# Side-chain swaps in a nanobody against a Rap1a/Tai immunity protein

The surface this nanobody covers is a patch of helices and loops, with hydrophobic side chains bordered by charged ones. It belongs to a Rap1a/Tai family immunity protein from Gammaproteobacteria.

Target: MKRINPYMLSIAMLLTFSFPSYADGNDLLDNCLAAEKFMDTQEMNNPFGIGVCFGMVQGVRNTMSILGKNKVVEACLPKNGITNGQATRIVVSYLKRNPAILHYDEVLLTMAAFGEAYPCK

Starting nanobody: QVQLQESGGGLVQPGGSLRLSCAASGDISGITAMGWYRQAPGHQRELVAVKLTNGFALYTESVKGRFTISRDNARKMVYLQMNSLKPEDTAVYYCNAEASEEIGDEWEAYDYWGQGTQVTVSS

Initially, the nanobody's CDR2 loop lies against target Leu108, Met111 and Ala112, while CDR3 covers target Lys96 to Ala100 and the target's N-terminus. Both loops and the framework meet target Tyr104. Numbering is sequential along each chain, and residues are the nanobody's unless labelled as the target's.

All structures and changes in binding here are computed, not measured. Each design is compared with the reference, the best design so far.

## Ala33 to Leu, Val50 to Tyr, Leu52 to Ile, Asn54 to Leu

Predicted affinity is much lower with these swaps, and no reliable pose emerges. In the reference, Val50 touches target Tyr104 and Asn54 hydrogen-bonds to the backbone of target Ala112. Tyrosine may crowd the first site, and leucine's side chain cannot make that bond.

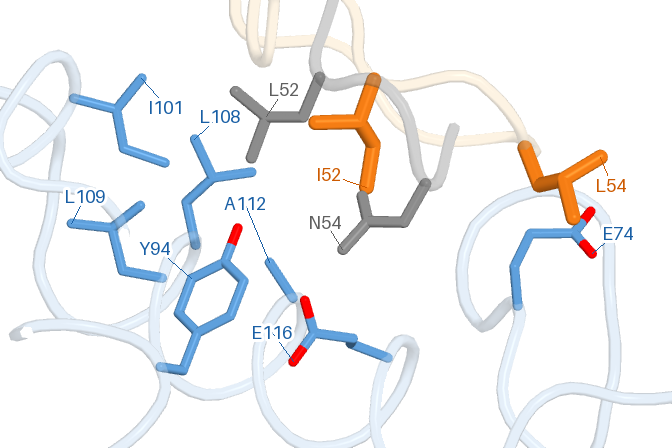
Asn54 to Leu and Leu52 to Ile, overlaid on the reference pose near target Leu108 and Ala112, with old side chains gray, new ones orange and target residues blue. These views use one predicted model apiece and draw its polar contacts as dashes; the text follows the consensus of the predictions, so the two can differ.

## Glu108 to Ile, Ala109 to Tyr

The modelled interaction gets weaker. Isoleucine gives up Glu108's salt bridge to target Lys2. Tyr109 still touches target Ala100 but loses alanine's contact with target Pro99 and its backbone hydrogen bond to target Arg3, perhaps because the ring displaces the loop.

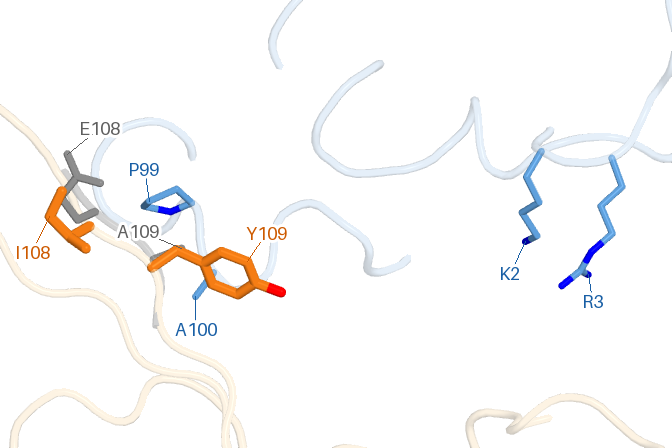
Ala109 to Tyr and Glu108 to Ile beside target Lys2, Arg3, Pro99 and Ala100.

## Phe56 to Met, Ala109 to Asp

This pair makes the modelled interface deteriorate sharply, leaving the nanobody's placement uncertain. The reference's Phe56 rests against target Val72 to Glu74, Met111 and Ala112. Flexible methionine may fill that space poorly, while aspartate would bring charge beside nonpolar target Pro99.

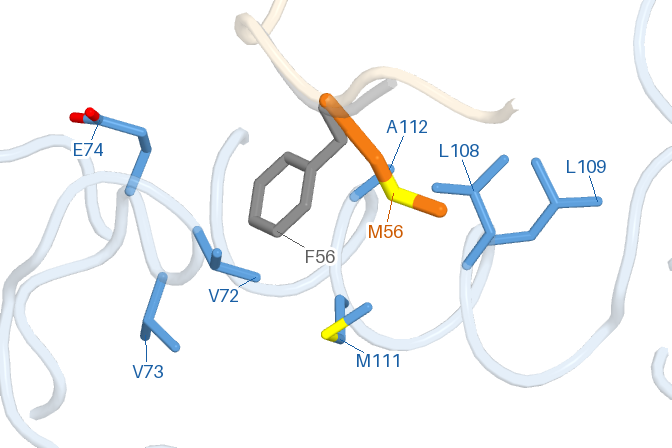
Phe56 to Met, overlaid on the reference pose near target Val73 and Met111.

## Leu52 to Ile, Trp107 to Lys

Predicted affinity falls far below the reference's. There, Leu52 touches target Ile101 and Leu108, and Trp107 lies against target Lys96, Arg97 and Pro99. The new pose is unresolved, but lysine would put a positive charge beside basic residues.

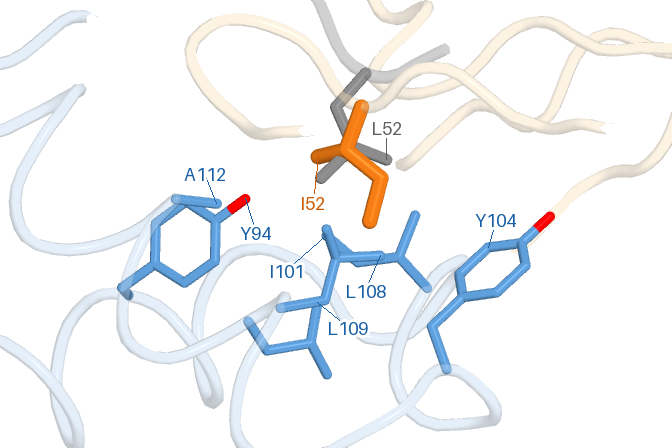
Leu52 to Ile among target Ile101, Tyr104 and Leu108.

## Phe56 to Arg, Glu98 to Asp

The result is a much weaker modelled interaction, with no dependable pose. Arginine brings charge to Phe56's largely hydrophobic site. Aspartate shortens the side chain that reached target Arg3 and Tyr104, and this design cannot separate the two effects.

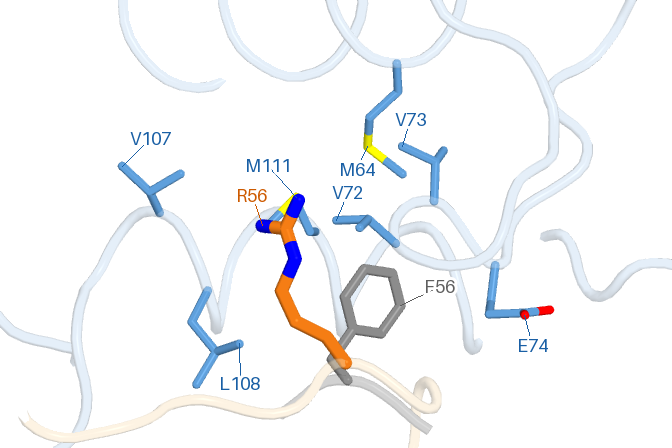
Phe56 to Arg, overlaid on the reference pose near target Met64, Val73 and Met111.

## Leu52 to Tyr, Ala99 to Asn, Trp107 to Tyr, Asp111 to Glu

The modelled interface deteriorates greatly, and the new contacts cannot be assigned. Tyrosine may be too bulky for Leu52's place against target Ile101 and Leu108, yet too small to match Trp107's reach across target Lys96, Arg97 and Pro99.

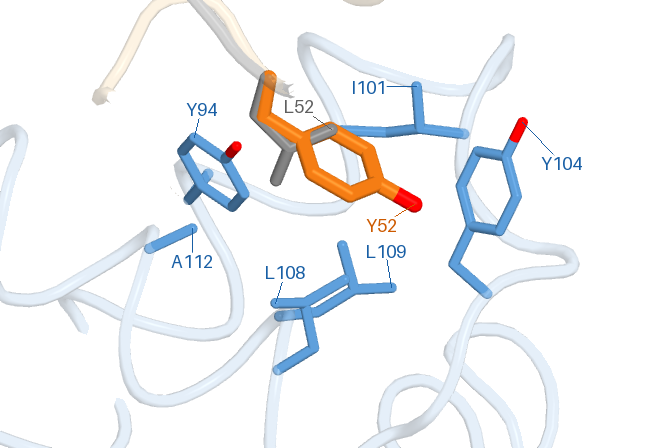
Leu52 to Tyr, overlaid on the reference pose near target Ile101 and Leu108.

## Ser100 to Leu, Tyr110 to Asn

Here predicted affinity is far lower, and the pose is uncertain. Ser100 sits against target Asn98 and Pro99 and hydrogen-bonds to the backbone of target Ala100. Leucine is larger and lacks a hydroxyl, while Asn110 removes the ring that touched target Lys2.

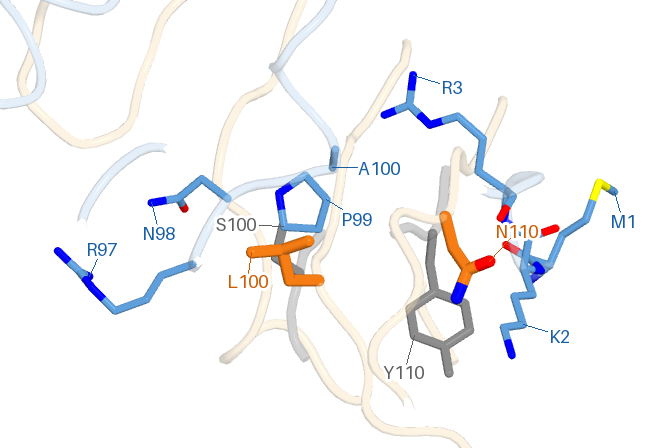
Ser100 to Leu and Tyr110 to Asn, overlaid on the reference pose near target Lys2 and Ala100.

## Ala99 to Gln, Ser100 to Met

The modelled interaction becomes much weaker, without a trustworthy pose. Ala99 only grazes target Ala100, whereas Ser100 bonds to its backbone. Two long side chains may prevent that close approach.

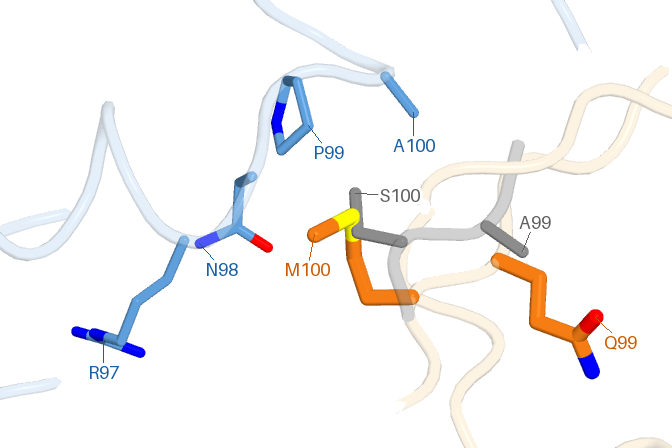
Ser100 to Met and Ala99 to Gln, overlaid on the reference pose near target Arg97 to Ala100.

## Ala33 to Gly, Asn54 to Thr

Predicted affinity is higher, and this design becomes the reference. Thr54 loses asparagine's hydrogen bond but stays against target Ala112 and also reaches target Glu116. Gly33 sheds a marginal contact with target Ile101. Threonine's compact, partly nonpolar side chain may suit the helix surface, though either swap could be responsible.

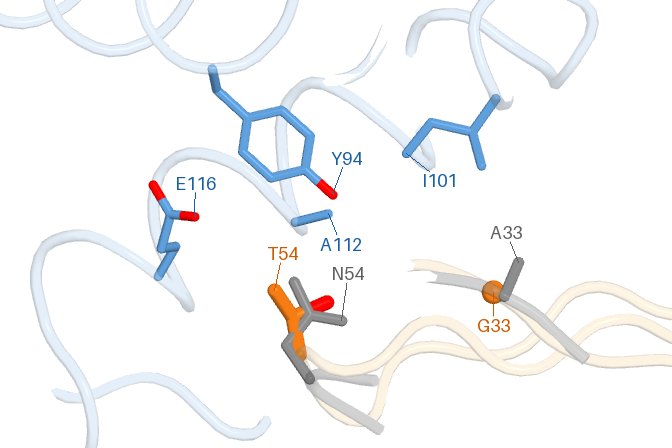
Asn54 to Thr and Ala33 to Gly with target Ile101, Ala112 and Glu116.

## Phe56 to Tyr, Tyr110 to Ile

Against the new reference, the modelled interface deteriorates markedly. Tyr56 gains a hydrogen bond to the backbone of target Glu74 and trades target Val73 for target Leu108. Ile110 makes no lasting contact, and Ser100 loses its bond to target Ala100. A new hydrogen bond need not pay for disturbances elsewhere.

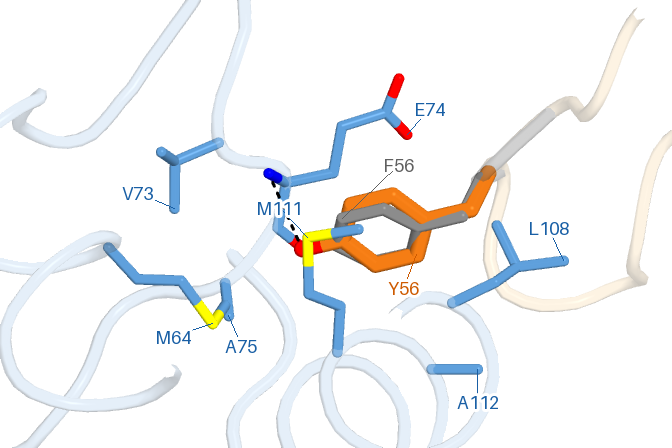
Phe56 to Tyr beside target Glu74, Leu108 and Met111.

## Phe56 to Leu, Ser100 to Gly

These swaps give much lower predicted affinity and no clear placement. They remove the ring lying on target Met111 and Ala112 and the hydroxyl beside target Ala100. Glycine may also loosen CDR3.

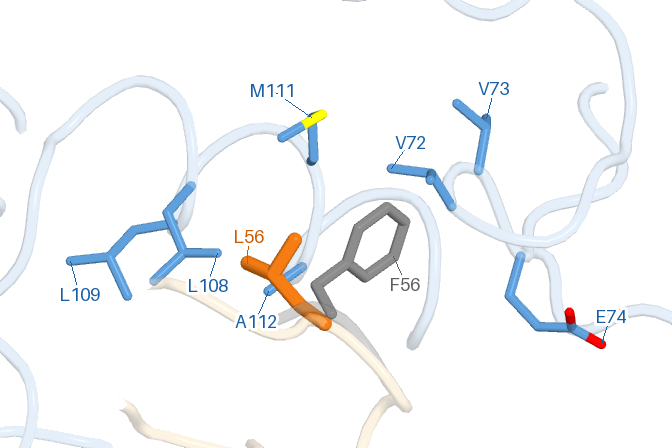
Phe56 to Leu, overlaid on the reference pose near target Met111 and Ala112.

## Val50 to Asn, Tyr110 to Ser

The modelled interaction weakens greatly. Asn50 adds a hydrogen bond to target Tyr104, but Tyr37 loses its own bond to that residue and Leu47 no longer touches it. A polar group may upset the ring's nonpolar surroundings. Ser110 loses only a faint contact with target Ala100.

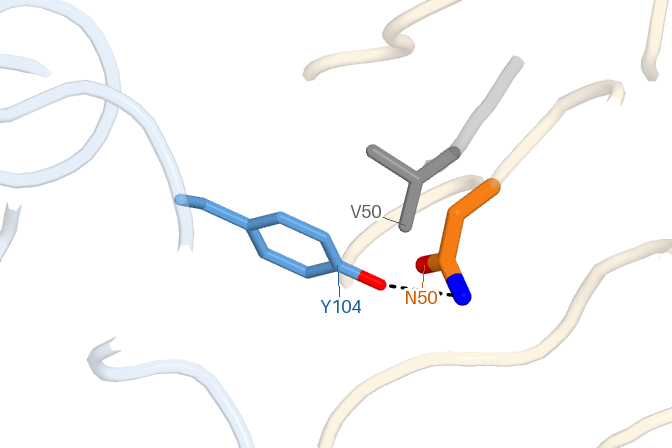
Val50 to Asn next to target Tyr104.

## Glu98 to Asp, Ala99 to Val

The modelled interface improves, so both swaps join Gly33 and Thr54 in the reference. Before the swap, Glu98 touches target Ala100, Ile101 and His103. Asp98 keeps the first two and engages target Tyr104 through packing and a hydrogen bond, while Val99, like alanine, only brushes target Ala100.

The shorter acid may fit better here. Its earlier poor showing could reflect the accompanying Arg56 or the different background.

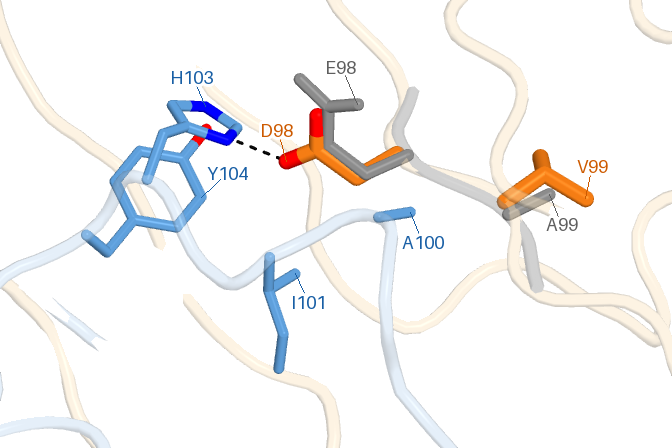
Glu98 to Asp and Ala99 to Val with target Ala100, Ile101, His103 and Tyr104.

## Thr54 to Ala, Phe56 to Tyr, Asn96 to Val, Ser100 to Thr

Predicted affinity drops steeply. Ala54 loses target Glu116, Tyr56 loses target Met64 and Glu74, and Thr100 keeps its hydrogen bond but loses target Asn98. Target Tyr104 also loses its bond with Tyr37 and its light contact with position 96, so the cost may be shared.

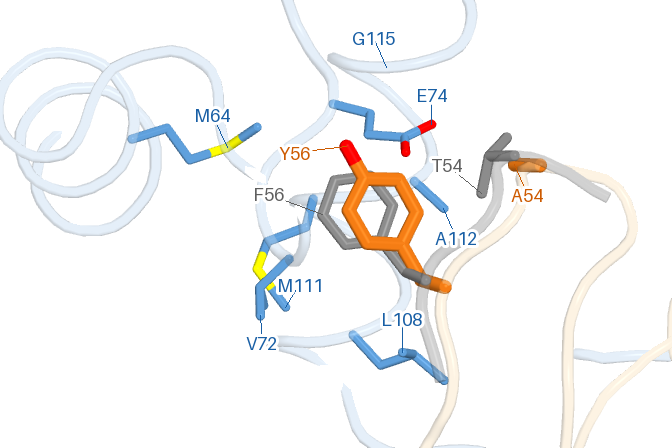
Phe56 to Tyr and Thr54 to Ala near target Met64, Glu74 and Ala112.

## Ala57 to Thr, Glu108 to Lys

The modelled interaction is far weaker, with no reliable pose. In the reference, Ala57 only skims target Leu108 and Glu108 scarcely reaches target Pro99, so the contacts do not explain the loss.

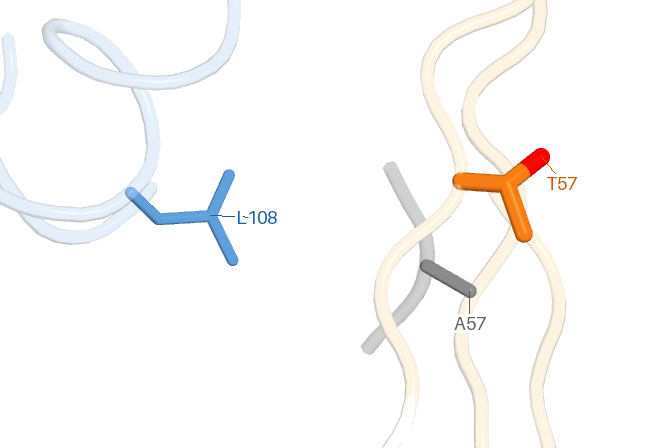
Ala57 to Thr beside target Leu108.

## Leu52 to Met, Gly55 to Lys, Phe56 to Tyr, Ser100 to Asp

The modelled interface deteriorates severely, and the binding geometry is unclear. The CDR2 swaps may disturb packing on target Ile101, Leu108 and Met111. Charged aspartate also cannot donate a hydrogen bond to the target's backbone as serine can.

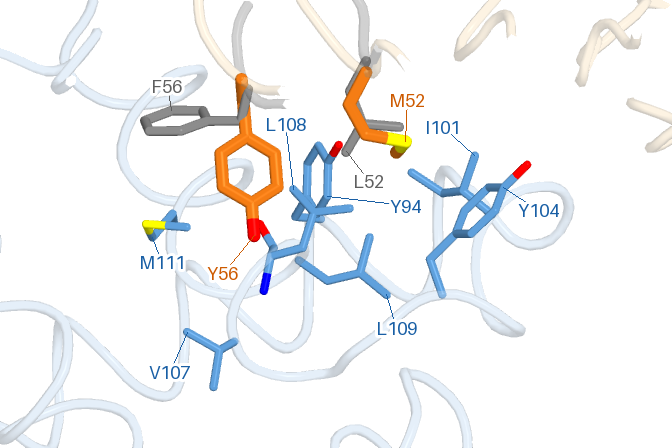
Phe56 to Tyr and Leu52 to Met, overlaid on the reference pose near target Ile101, Leu108 and Met111.

## Thr32 to Val, Thr53 to Arg, Leu58 to Ser, Glu108 to Lys

Predicted affinity is higher, and all four swaps are kept. Ser58 touches target Leu108 as leucine did, Val32 and Lys108 remain marginal, and Arg53 has no steady partner. Phe56 even loses target Glu74, so the contacts leave the gain unexplained. Lys108, earlier paired with Thr57, is evidently tolerated in this company.

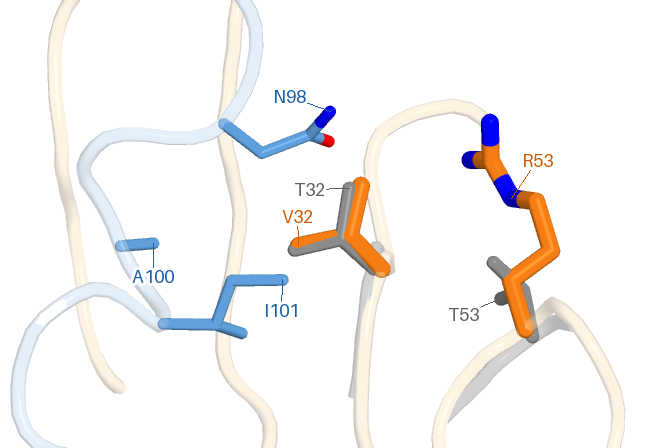
Thr32 to Val and Thr53 to Arg with target Asn98, Ala100 and Ile101.

## What this target wants from a binder

That last design is the best overall, with a confidently modelled interface and far higher predicted affinity than the start. It carries Val32, Gly33, Arg53, Thr54, Ser58, Asp98, Val99 and Lys108.

Final nanobody: QVQLQESGGGLVQPGGSLRLSCAASGDISGIVGMGWYRQAPGHQRELVAVKLRTGFASYTESVKGRFTISRDNARKMVYLQMNSLKPEDTAVYYCNADVSEEIGDEWKAYDYWGQGTQVTVSS

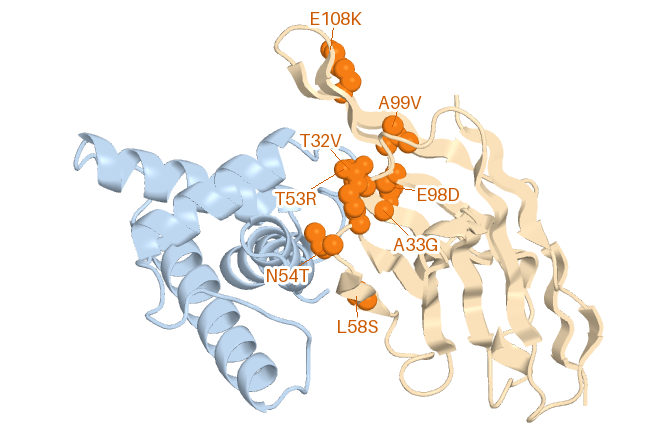
The final complex, with the target pale blue, the nanobody pale orange and side chains that differ from the start as orange spheres.

The predictions favor surrounding target Tyr104 with aliphatic side chains (Leu47, Val50, Leu52) and hydrogen-bond partners (Tyr37, Asp98). On the helices, they favor Leu52 against target Leu108, the plain aromatic ring of Phe56 against target Met64, Met111 and Ala112, and compact Thr54 beside target Ala112 and Glu116. Around target Pro99, they favor small Ser100 with its bond to the target's backbone, small Ala109 and broad Trp107.

They disfavor added bulk or polarity at position 50, bulk or charge at 109, and every tested replacement of Leu52, Phe56, Ser100 or Trp107, even conservative ones. Because swaps always come in groups, these preferences are inferences. The predicted gains all preserve that core and adjust the residues around it.